# A nanobody against a nucleotidyl transferase domain: CDR contacts with a charged, helical surface

The target is a polymerase nucleotidyl transferase domain-containing protein, and the binder is a nanobody.

Target sequence, numbered from its first residue: MTKIEKIKTRLREQVSYLKKQYHIKTLGIFGSYVRGEETPNSDLDILVEFESEYHFGLLTFCRLENYLSDLLGVQVDLVMKDSLKPKIGEQILSEVIYL

Starting nanobody, also numbered sequentially: QVQLQESGGGLVQPGGSLRLSCAASGDISRYNTMGWYRQSPGKQRELVATIFSSGDTDHVYSVKGRFTISRENAKNAWYLQMNSLKPEDTGVYYCHAYSLDLPDSWGQGTQVTVSS

A model of the two together, with the target as the first chain:
Amino acid sequence: MTKIEKIKTRLREQVSYLKKQYHIKTLGIFGSYVRGEETPNSDLDILVEFESEYHFGLLTFCRLENYLSDLLGVQVDLVMKDSLKPKIGEQILSEVIYL
Amino acid sequence: QVQLQESGGGLVQPGGSLRLSCAASGDISRYNTMGWYRQSPGKQRELVATIFSSGDTDHVYSVKGRFTISRENAKNAWYLQMNSLKPEDTGVYYCHAYSLDLPDSWGQGTQVTVSS
């Protein structure tokens, strides 16, 4: 099983819990791991969109990022879907694998 | 990869308690997390609790406040203390070890039956 397959499987086992705990609307992976271009030092890029009614602080965002890093055994770079710039966002959305 | 063996399952009345143990053979320092899963009849295996290498723990909502995962490094073992047991907790409980770089390791399972 490849690293990306293990990551997808691990996240899918947790996605219902994570969505409820952190009020997540959508969760996806993108970037070098999805493109097969990762190195041993590559971060795992995760795209998150929170429920519109939910408000959280920077600490909650950092807690989620750290939780995912520990859960998956790889440094996670968590990115909010709402923060994407138009040009870069198009590339990310074209490759993202939603869970 | 390590071999895992569960023990401590059995028959208990509602409201009772059990303590499950997972003994590991081999080097468990290579794993990021240990988990407990359960499988009820006719259902898919589901996560129950996780303990991280940091010592932090997490429990699913259905068992929060009733179940506690813990670790004893000196014995190469992890535990699930199950209190206030309900009939819906009935199932086969598996311990599990995860690493990104190694195949997952699973125990053989231990039966927990909660019935009056």

Every structure and every outcome below is computed by a structure prediction model, and none has been tested at the bench.

## CDR1 beside R10

Round 1 makes two mutations in CDR1: N to H at position 32 and T to V at position 33. The pair is a poorer predicted binder than the parent sequence, which is kept. In the parent, the binder's T33 hydrogen-bonds to the target's R10, while N32 only grazes D70 and G73. In the variant, H32 rests against G73 and V33 against L71, and the framework residue Y37 picks up a hydrogen bond to R10. Valine's side chain cannot hydrogen-bond, which may be part of the cost, but the two mutations are not separated.

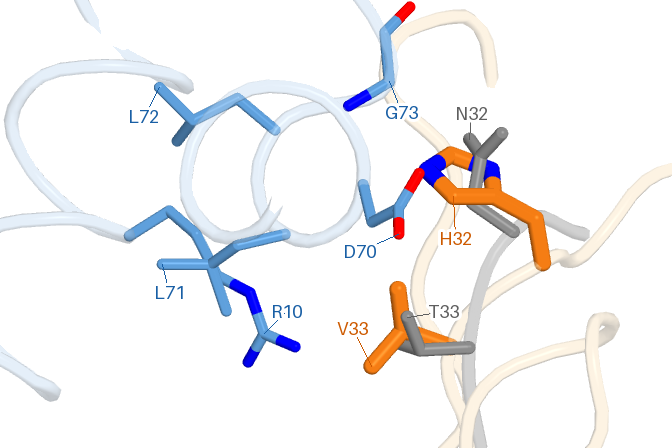
N to H at position 32 and T to V at position 33, with old side chains in gray, new ones in orange and the target's R10, D70, L71, L72 and G73 in blue. In every panel, a dashed line is a polar contact in that particular model; the text follows the consensus of the predictions, so the two can differ.

## CDR2 and the CDR3 loop

Round 2 changes F to W at position 52 in CDR2 and Y to R at position 98 in CDR3. The variant scores far below the parent sequence in the predictions, and the parent stays. There, F52 lies against the target's Y67, D70 and L71. Y98 covers K6, R10 and L72, and its side chain also hydrogen-bonds to the backbone of L72. The model cannot place the variant reliably, so no new contacts can be read. An arginine at 98 would put positive charge beside K6 and R10, a plausible source of trouble, though W52 could contribute too.

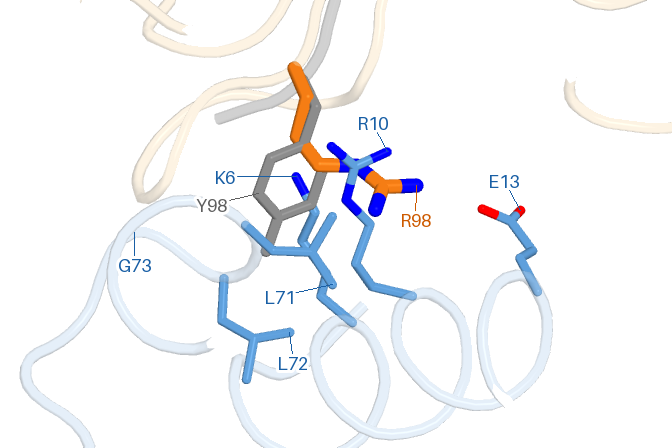
Y to R at position 98, laid onto the earlier design's pose, with the target's K6, R10, E13, L71, L72 and G73.

Round 3 stays in CDR3, with S to E at position 99 and P to Q at position 103. The modelled interaction gets much weaker, and the parent sequence is unchanged. In the parent, the backbone of S99 hydrogen-bonds to the target's K6, and P103 makes only slight contact with the same lysine. With both mutations the predicted complex is too uncertain to interpret. Glutamate is far larger than serine, so crowding at 99 is one possible reason; its charge alone should not offend a lysine.

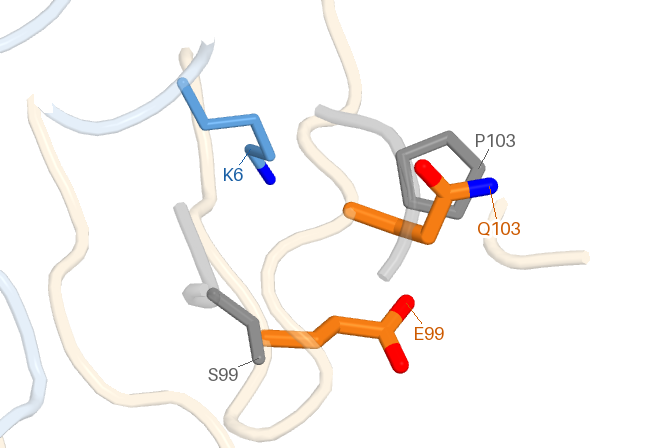
S to E at position 99 and P to Q at position 103, laid onto the earlier design's pose, with the target's K6.

Round 4 pairs S to I at position 99 with L to E at position 100. It is computed to be strongly unfavorable, and the parent sequence carries on. The parent's L100 sits against the target's K3 and I7, next to the S99 backbone hydrogen bond to K6. Again the model offers no dependable arrangement for the new side chains. Glutamate gives up leucine's greasy surface against I7, which may hurt, but isoleucine is also bulkier than the serine it replaces, and the round cannot apportion the loss.

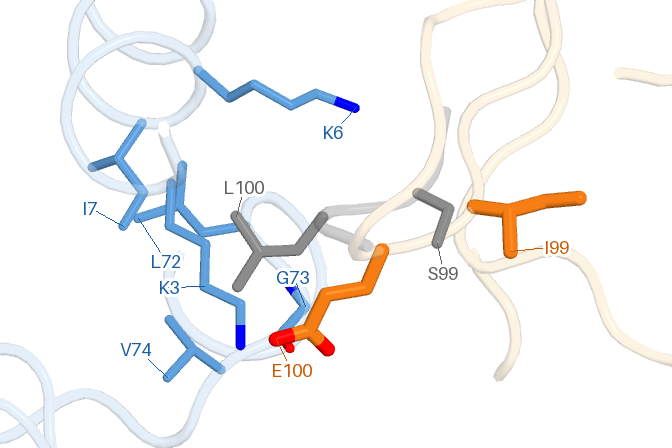
S to I at position 99 and L to E at position 100, laid onto the earlier design's pose, with the target's K3, K6, I7, L72, G73 and V74.

Round 5 tests L to Y at position 100 together with D to N at position 101. The double mutant is a poorer predicted binder, so the parent sequence remains. Y100 keeps the contacts with the target's K3 and I7 and extends them to G73 and V74. D101 had formed a salt bridge with K3; N101 has no steady contact with the target. Elsewhere in CDR3, the binder's D104 now lies near the target's E13. Those two negative charges should repel, which may help explain why the wider packing brings no benefit.

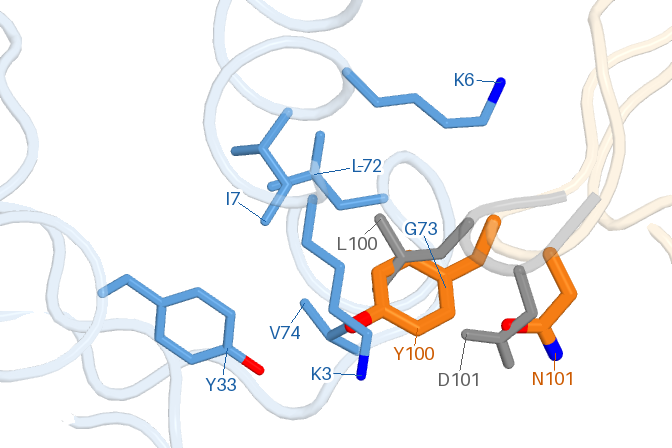
L to Y at position 100 and D to N at position 101, with the target's K3, K6, I7, Y33, L72, G73 and V74.

Round 6 combines L to F at position 100 with D to S at position 101. The prediction is level with the parent sequence, which is retained. F100 reaches more of the target than L100 did, touching K3, I7, Y33, G73 and V74, and its backbone hydrogen-bonds to K3. S101, by contrast, has only a glancing contact with K3 where D101 had a salt bridge. The gain and the loss may offset each other, but the pair does not show this directly.

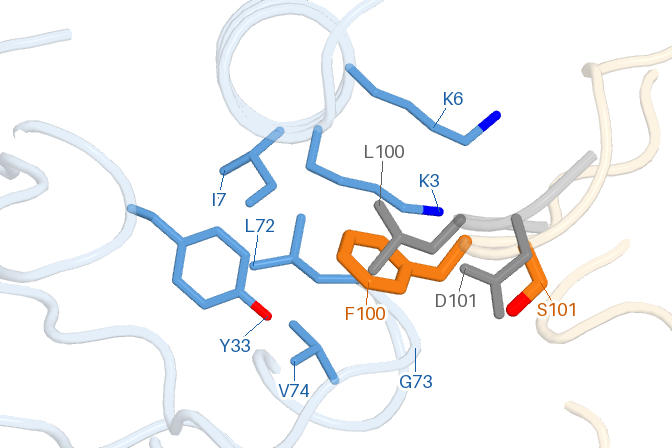
L to F at position 100 and D to S at position 101, with the target's K3, K6, I7, Y33, L72, G73 and V74.

Round 7 uses L to F at position 100 again, now with T to D at position 50 in CDR2. This variant also scores about the same as the parent sequence in the predictions, and the parent does not change. T50 had little contact with the target's Q14, whereas D50 forms a salt bridge with R10. F100 repeats the contacts of the previous round, and the binder's S54 gains a hydrogen bond to D70. Against that, D58 loses its hydrogen bond to Y17. The contacts look richer overall and do not explain why the prediction stays flat.

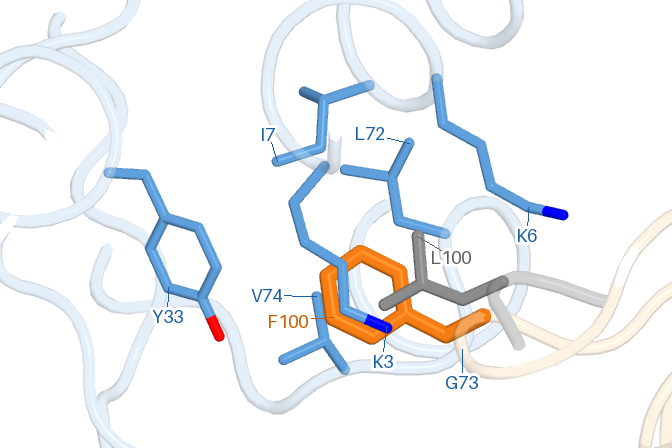
L to F at position 100, with the target's K3, K6, I7, Y33, L72, G73 and V74.

## CDR1 and the neighbor of L100

Round 8 returns to CDR1 with N to H at position 32 and T to D at position 33. The variant is computed to be unfavorable relative to the parent sequence, which holds its place. H32 again rests against the target's G73. D33 replaces threonine's hydrogen bond to R10 with a salt bridge, and the binder's D58 now also packs against Y67. On paper these contacts look at least as good as before, so they do not account for the drop. H32 is common to both CDR1 variants so far and may be a burden, but it has not been tested alone.

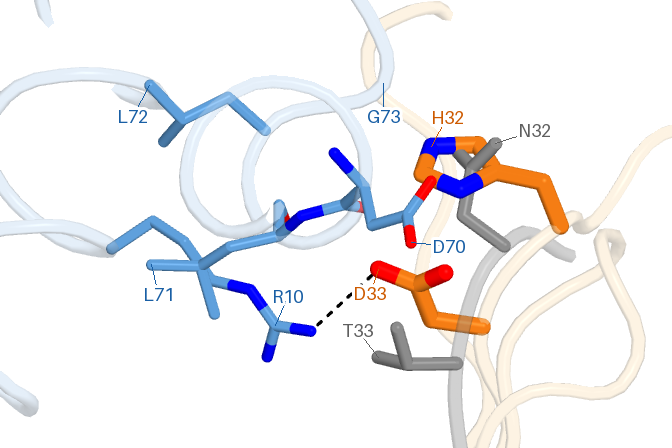
N to H at position 32 and T to D at position 33, with the target's R10, D70, L71, L72 and G73.

Round 9 changes T to N at position 33 and D to F at position 101. The pair is a better predicted binder and becomes the parent sequence. N33 gives up threonine's hydrogen bond to the target's R10, and its side chain instead hydrogen-bonds to the backbone of D70 and L71. F101 lies against K3 in place of the former salt bridge. Y37 gains a hydrogen bond to R10, while D58 loses the one to Y17. Asparagine's polar, uncharged side chain suits exposed backbone groups, a likely advantage, but F101 arrives in the same step and the credit cannot be divided.

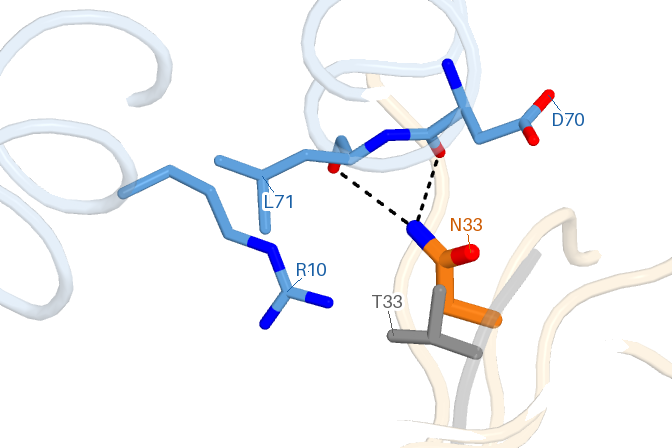
T to N at position 33, with the target's R10, D70 and L71.

## The CDR3 loop over K3, K6 and R10

Round 10 makes S to P at position 99 and L to F at position 100. The modelled interaction weakens sharply, and the parent sequence is kept. In this parent, L100 packs against the target's K3, I7 and V74, and the backbone of S99 still hydrogen-bonds to K6. No reliable pose emerges for the variant. F100 was tolerated twice in the earlier background, so suspicion falls on P99: proline is bulkier than serine and stiffens the backbone just where the contact with K6 is made. That remains an inference.

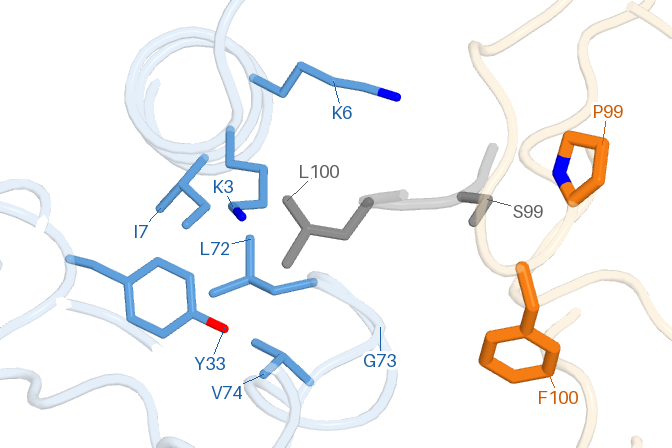
S to P at position 99 and L to F at position 100, laid onto the earlier design's pose, with the target's K3, K6, I7, Y33, L72, G73 and V74.

Round 11 tries Y to M at position 98 with D to I at position 104. The result scores far below the parent sequence in the predictions, so the parent persists. Y98 spans the target's K6, R10 and L72 and bonds to the backbone of L72; D104 forms a salt bridge with K6. The variant's predicted placement is not trustworthy. Methionine has neither an aromatic ring nor a hydroxyl, and isoleucine has no charge to offer K6. Either loss could matter, and the round does not rank them.

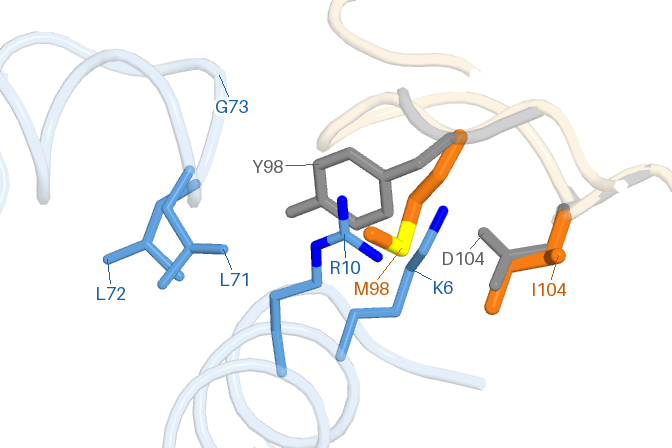
Y to M at position 98 and D to I at position 104, laid onto the earlier design's pose, with the target's K6, R10, L71, L72 and G73.

## CDR2 position 58 and its surroundings

Round 12 replaces D with Y at position 58 in CDR2 and L with E at position 102 in CDR3. The modelled interaction gets stronger, and this variant takes over as the parent sequence. D58 had hydrogen-bonded to the target's Y67; Y58 instead packs against Q14 and Y17. E102 keeps the backbone hydrogen bond to K6 that L102 made. N33 adds a hydrogen bond to R10, and the binder's D56 no longer sits close to the like-charged D70. Tyrosine's broad aromatic face probably suits Y17, though a contribution from E102 cannot be excluded.

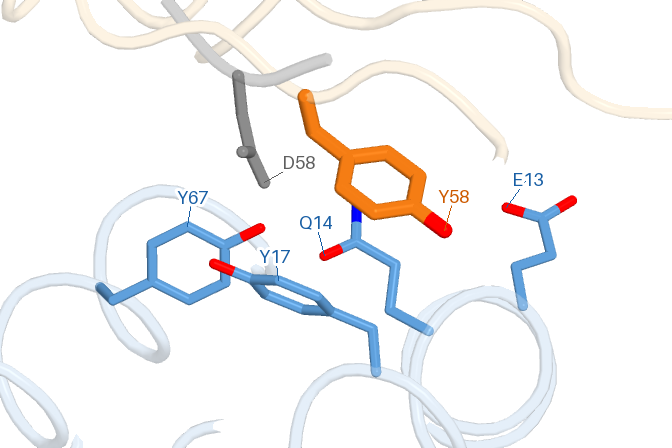
D to Y at position 58, with the target's E13, Q14, Y17 and Y67.

Round 13 introduces Y to N at position 58 and Y to W at position 98. It is a far poorer predicted binder, and the parent sequence stays. N58 leaves the target's Q14 and Y17 and touches Y67 instead. W98 still covers K6, R10 and L72 but loses the side-chain hydrogen bond to the backbone of L72. D56 returns to the vicinity of D70, and L100 loses its contact with V74. Tryptophan keeps an aromatic surface but lacks tyrosine's hydroxyl, which may be one cost among several.

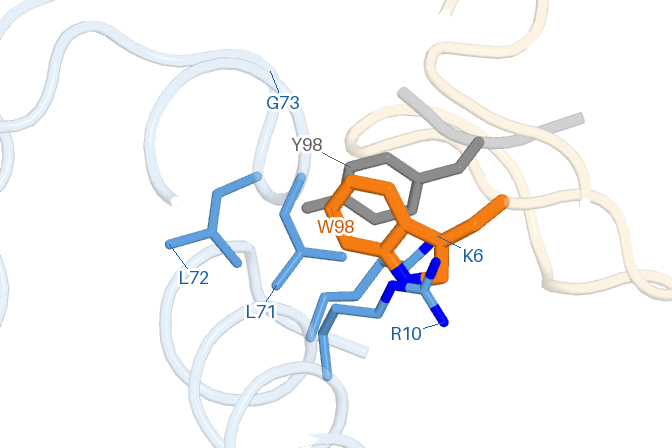
Y to W at position 98, with the target's K6, R10, L71, L72 and G73.

Round 14 combines N to T at position 32 with Y to T at position 58. The variant is computed to be less favorable than the parent sequence, which is retained. T32 rests against the target's G73 just as N32 does. T58 drops the contacts with Q14 and Y17 and touches Y67. Since the contact at 32 hardly changes, the smaller, non-aromatic side chain at 58 is the likelier cause, though not a proven one.

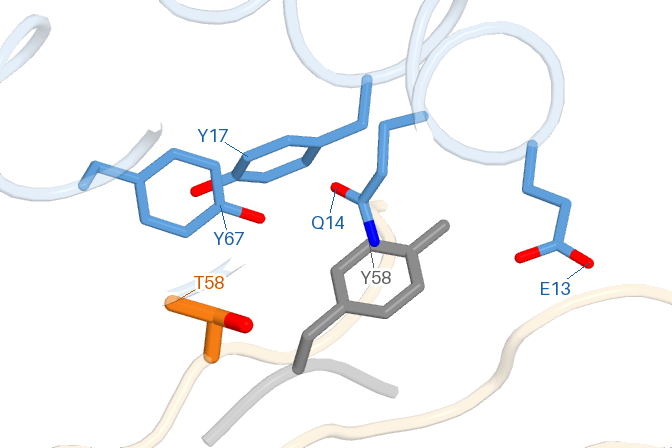
Y to T at position 58, with the target's E13, Q14, Y17 and Y67.

## CDR3 again, and CDR2 position 52

Round 15 makes Y to K at position 98 and S to F at position 99. The prediction falls far below the parent sequence, and the parent is unchanged. Y98 had packed against the target's R10 and L72 and bonded to the backbone of L72, with the backbone of S99 bonded to K6. The model finds no convincing pose for the new pair. Lysine brings positive charge toward R10, a probable penalty, while phenylalanine adds bulk at 99.

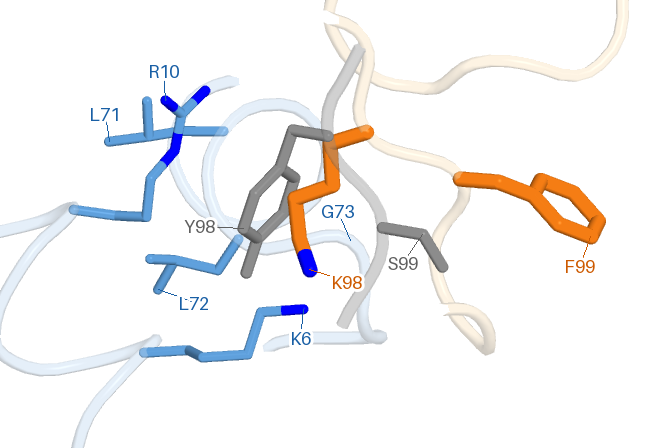
Y to K at position 98 and S to F at position 99, laid onto the earlier design's pose, with the target's K6, R10, L71, L72 and G73.

Round 16 tests L to V at position 100 and D to N at position 104. The modelled interaction is much weaker, and the parent sequence goes forward. L100 packs against the target's K3, I7, Y33 and V74, and D104 holds its salt bridge with K6. The variant yields no pose worth reading. Asparagine is close to aspartate in size but uncharged, so losing the salt bridge is a reasonable suspect; valine's smaller surface may add to it.

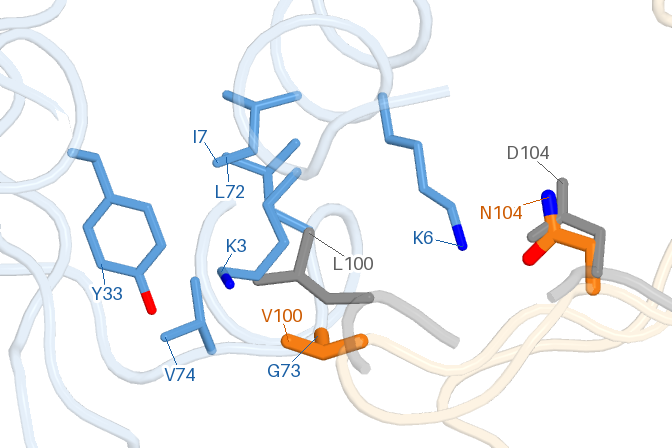
L to V at position 100 and D to N at position 104, laid onto the earlier design's pose, with the target's K3, K6, I7, Y33, L72, G73 and V74.

Round 17 changes R to S at position 30 in CDR1 and F to Y at position 52 in CDR2. The variant scores above the parent sequence in the predictions and replaces it. Position 30 has no steady contact with the target before or after. Y52 keeps phenylalanine's packing against Y67, D70 and L71 and adds hydrogen bonds to Q14 and Y67. S54 gains a hydrogen bond to D70, although D56 again sits near D70, and N33 and Y37 lose theirs to R10. The added hydroxyl is the likeliest source of the gain, but R30S is not tested separately.

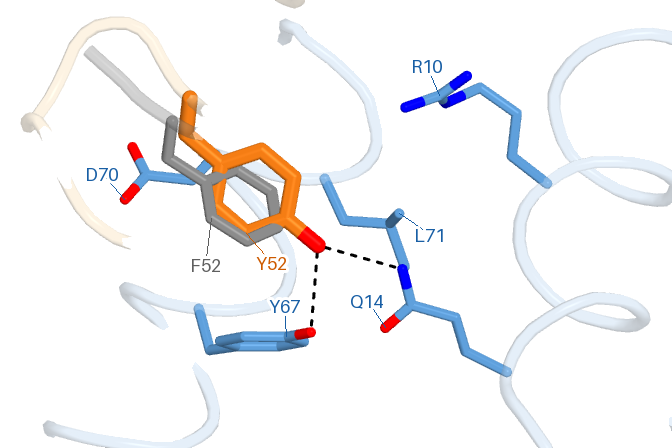
F to Y at position 52, with the target's R10, Q14, Y67, D70 and L71.

The best design overall is this last one, computed to be far better than the starting nanobody: QVQLQESGGGLVQPGGSLRLSCAASGDISSYNNMGWYRQSPGKQRELVATIYSSGDTYHVYSVKGRFTISRENAKNAWYLQMNSLKPEDTGVYYCHAYSLFEPDSWGQGTQVTVSS

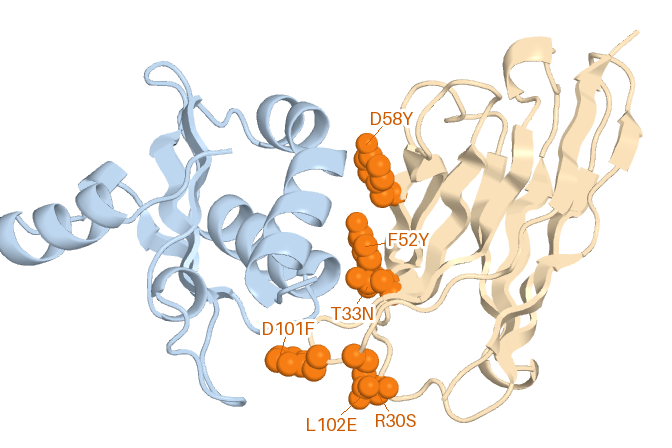
The whole final complex, with the target in pale blue, the binder in pale orange and the side chains that differ from the start as orange spheres.

## What this target wants from a binder

The predictions favor a CDR3 that combines aromatic, greasy and acidic contacts over the target's K3, K6, I7, R10 and L72. Position 98 calls for tyrosine: arginine, methionine, tryptophan and lysine all accompany large losses, and none offers both its ring and its hydroxyl. Position 99 appears to want a small residue, since every bulkier replacement does badly, and position 104 an acid to pair with K6. All of these changes came with partners, so the evidence is consistent rather than isolated.

Position 100 favors a hydrophobic side chain. Leucine serves well and phenylalanine can match it, while glutamate and valine appear only in variants that fail badly. At 101, the salt bridge with K3 seems dispensable, and phenylalanine is part of an improvement.

In CDR2, tyrosine is favored at 52, for packing plus hydrogen bonds to Q14 and Y67, and at 58, for contact with Q14 and Y17. In CDR1, asparagine at 33 can reach the backbone of D70 and L71, whereas valine and aspartate fare worse, always alongside H32.

The things to avoid, on these predictions, are positive charge at 98, bulk at 99 and loss of the acid at 104. A longer list of contacts is not a safe guide by itself, as several variants gain contacts without gaining predicted strength.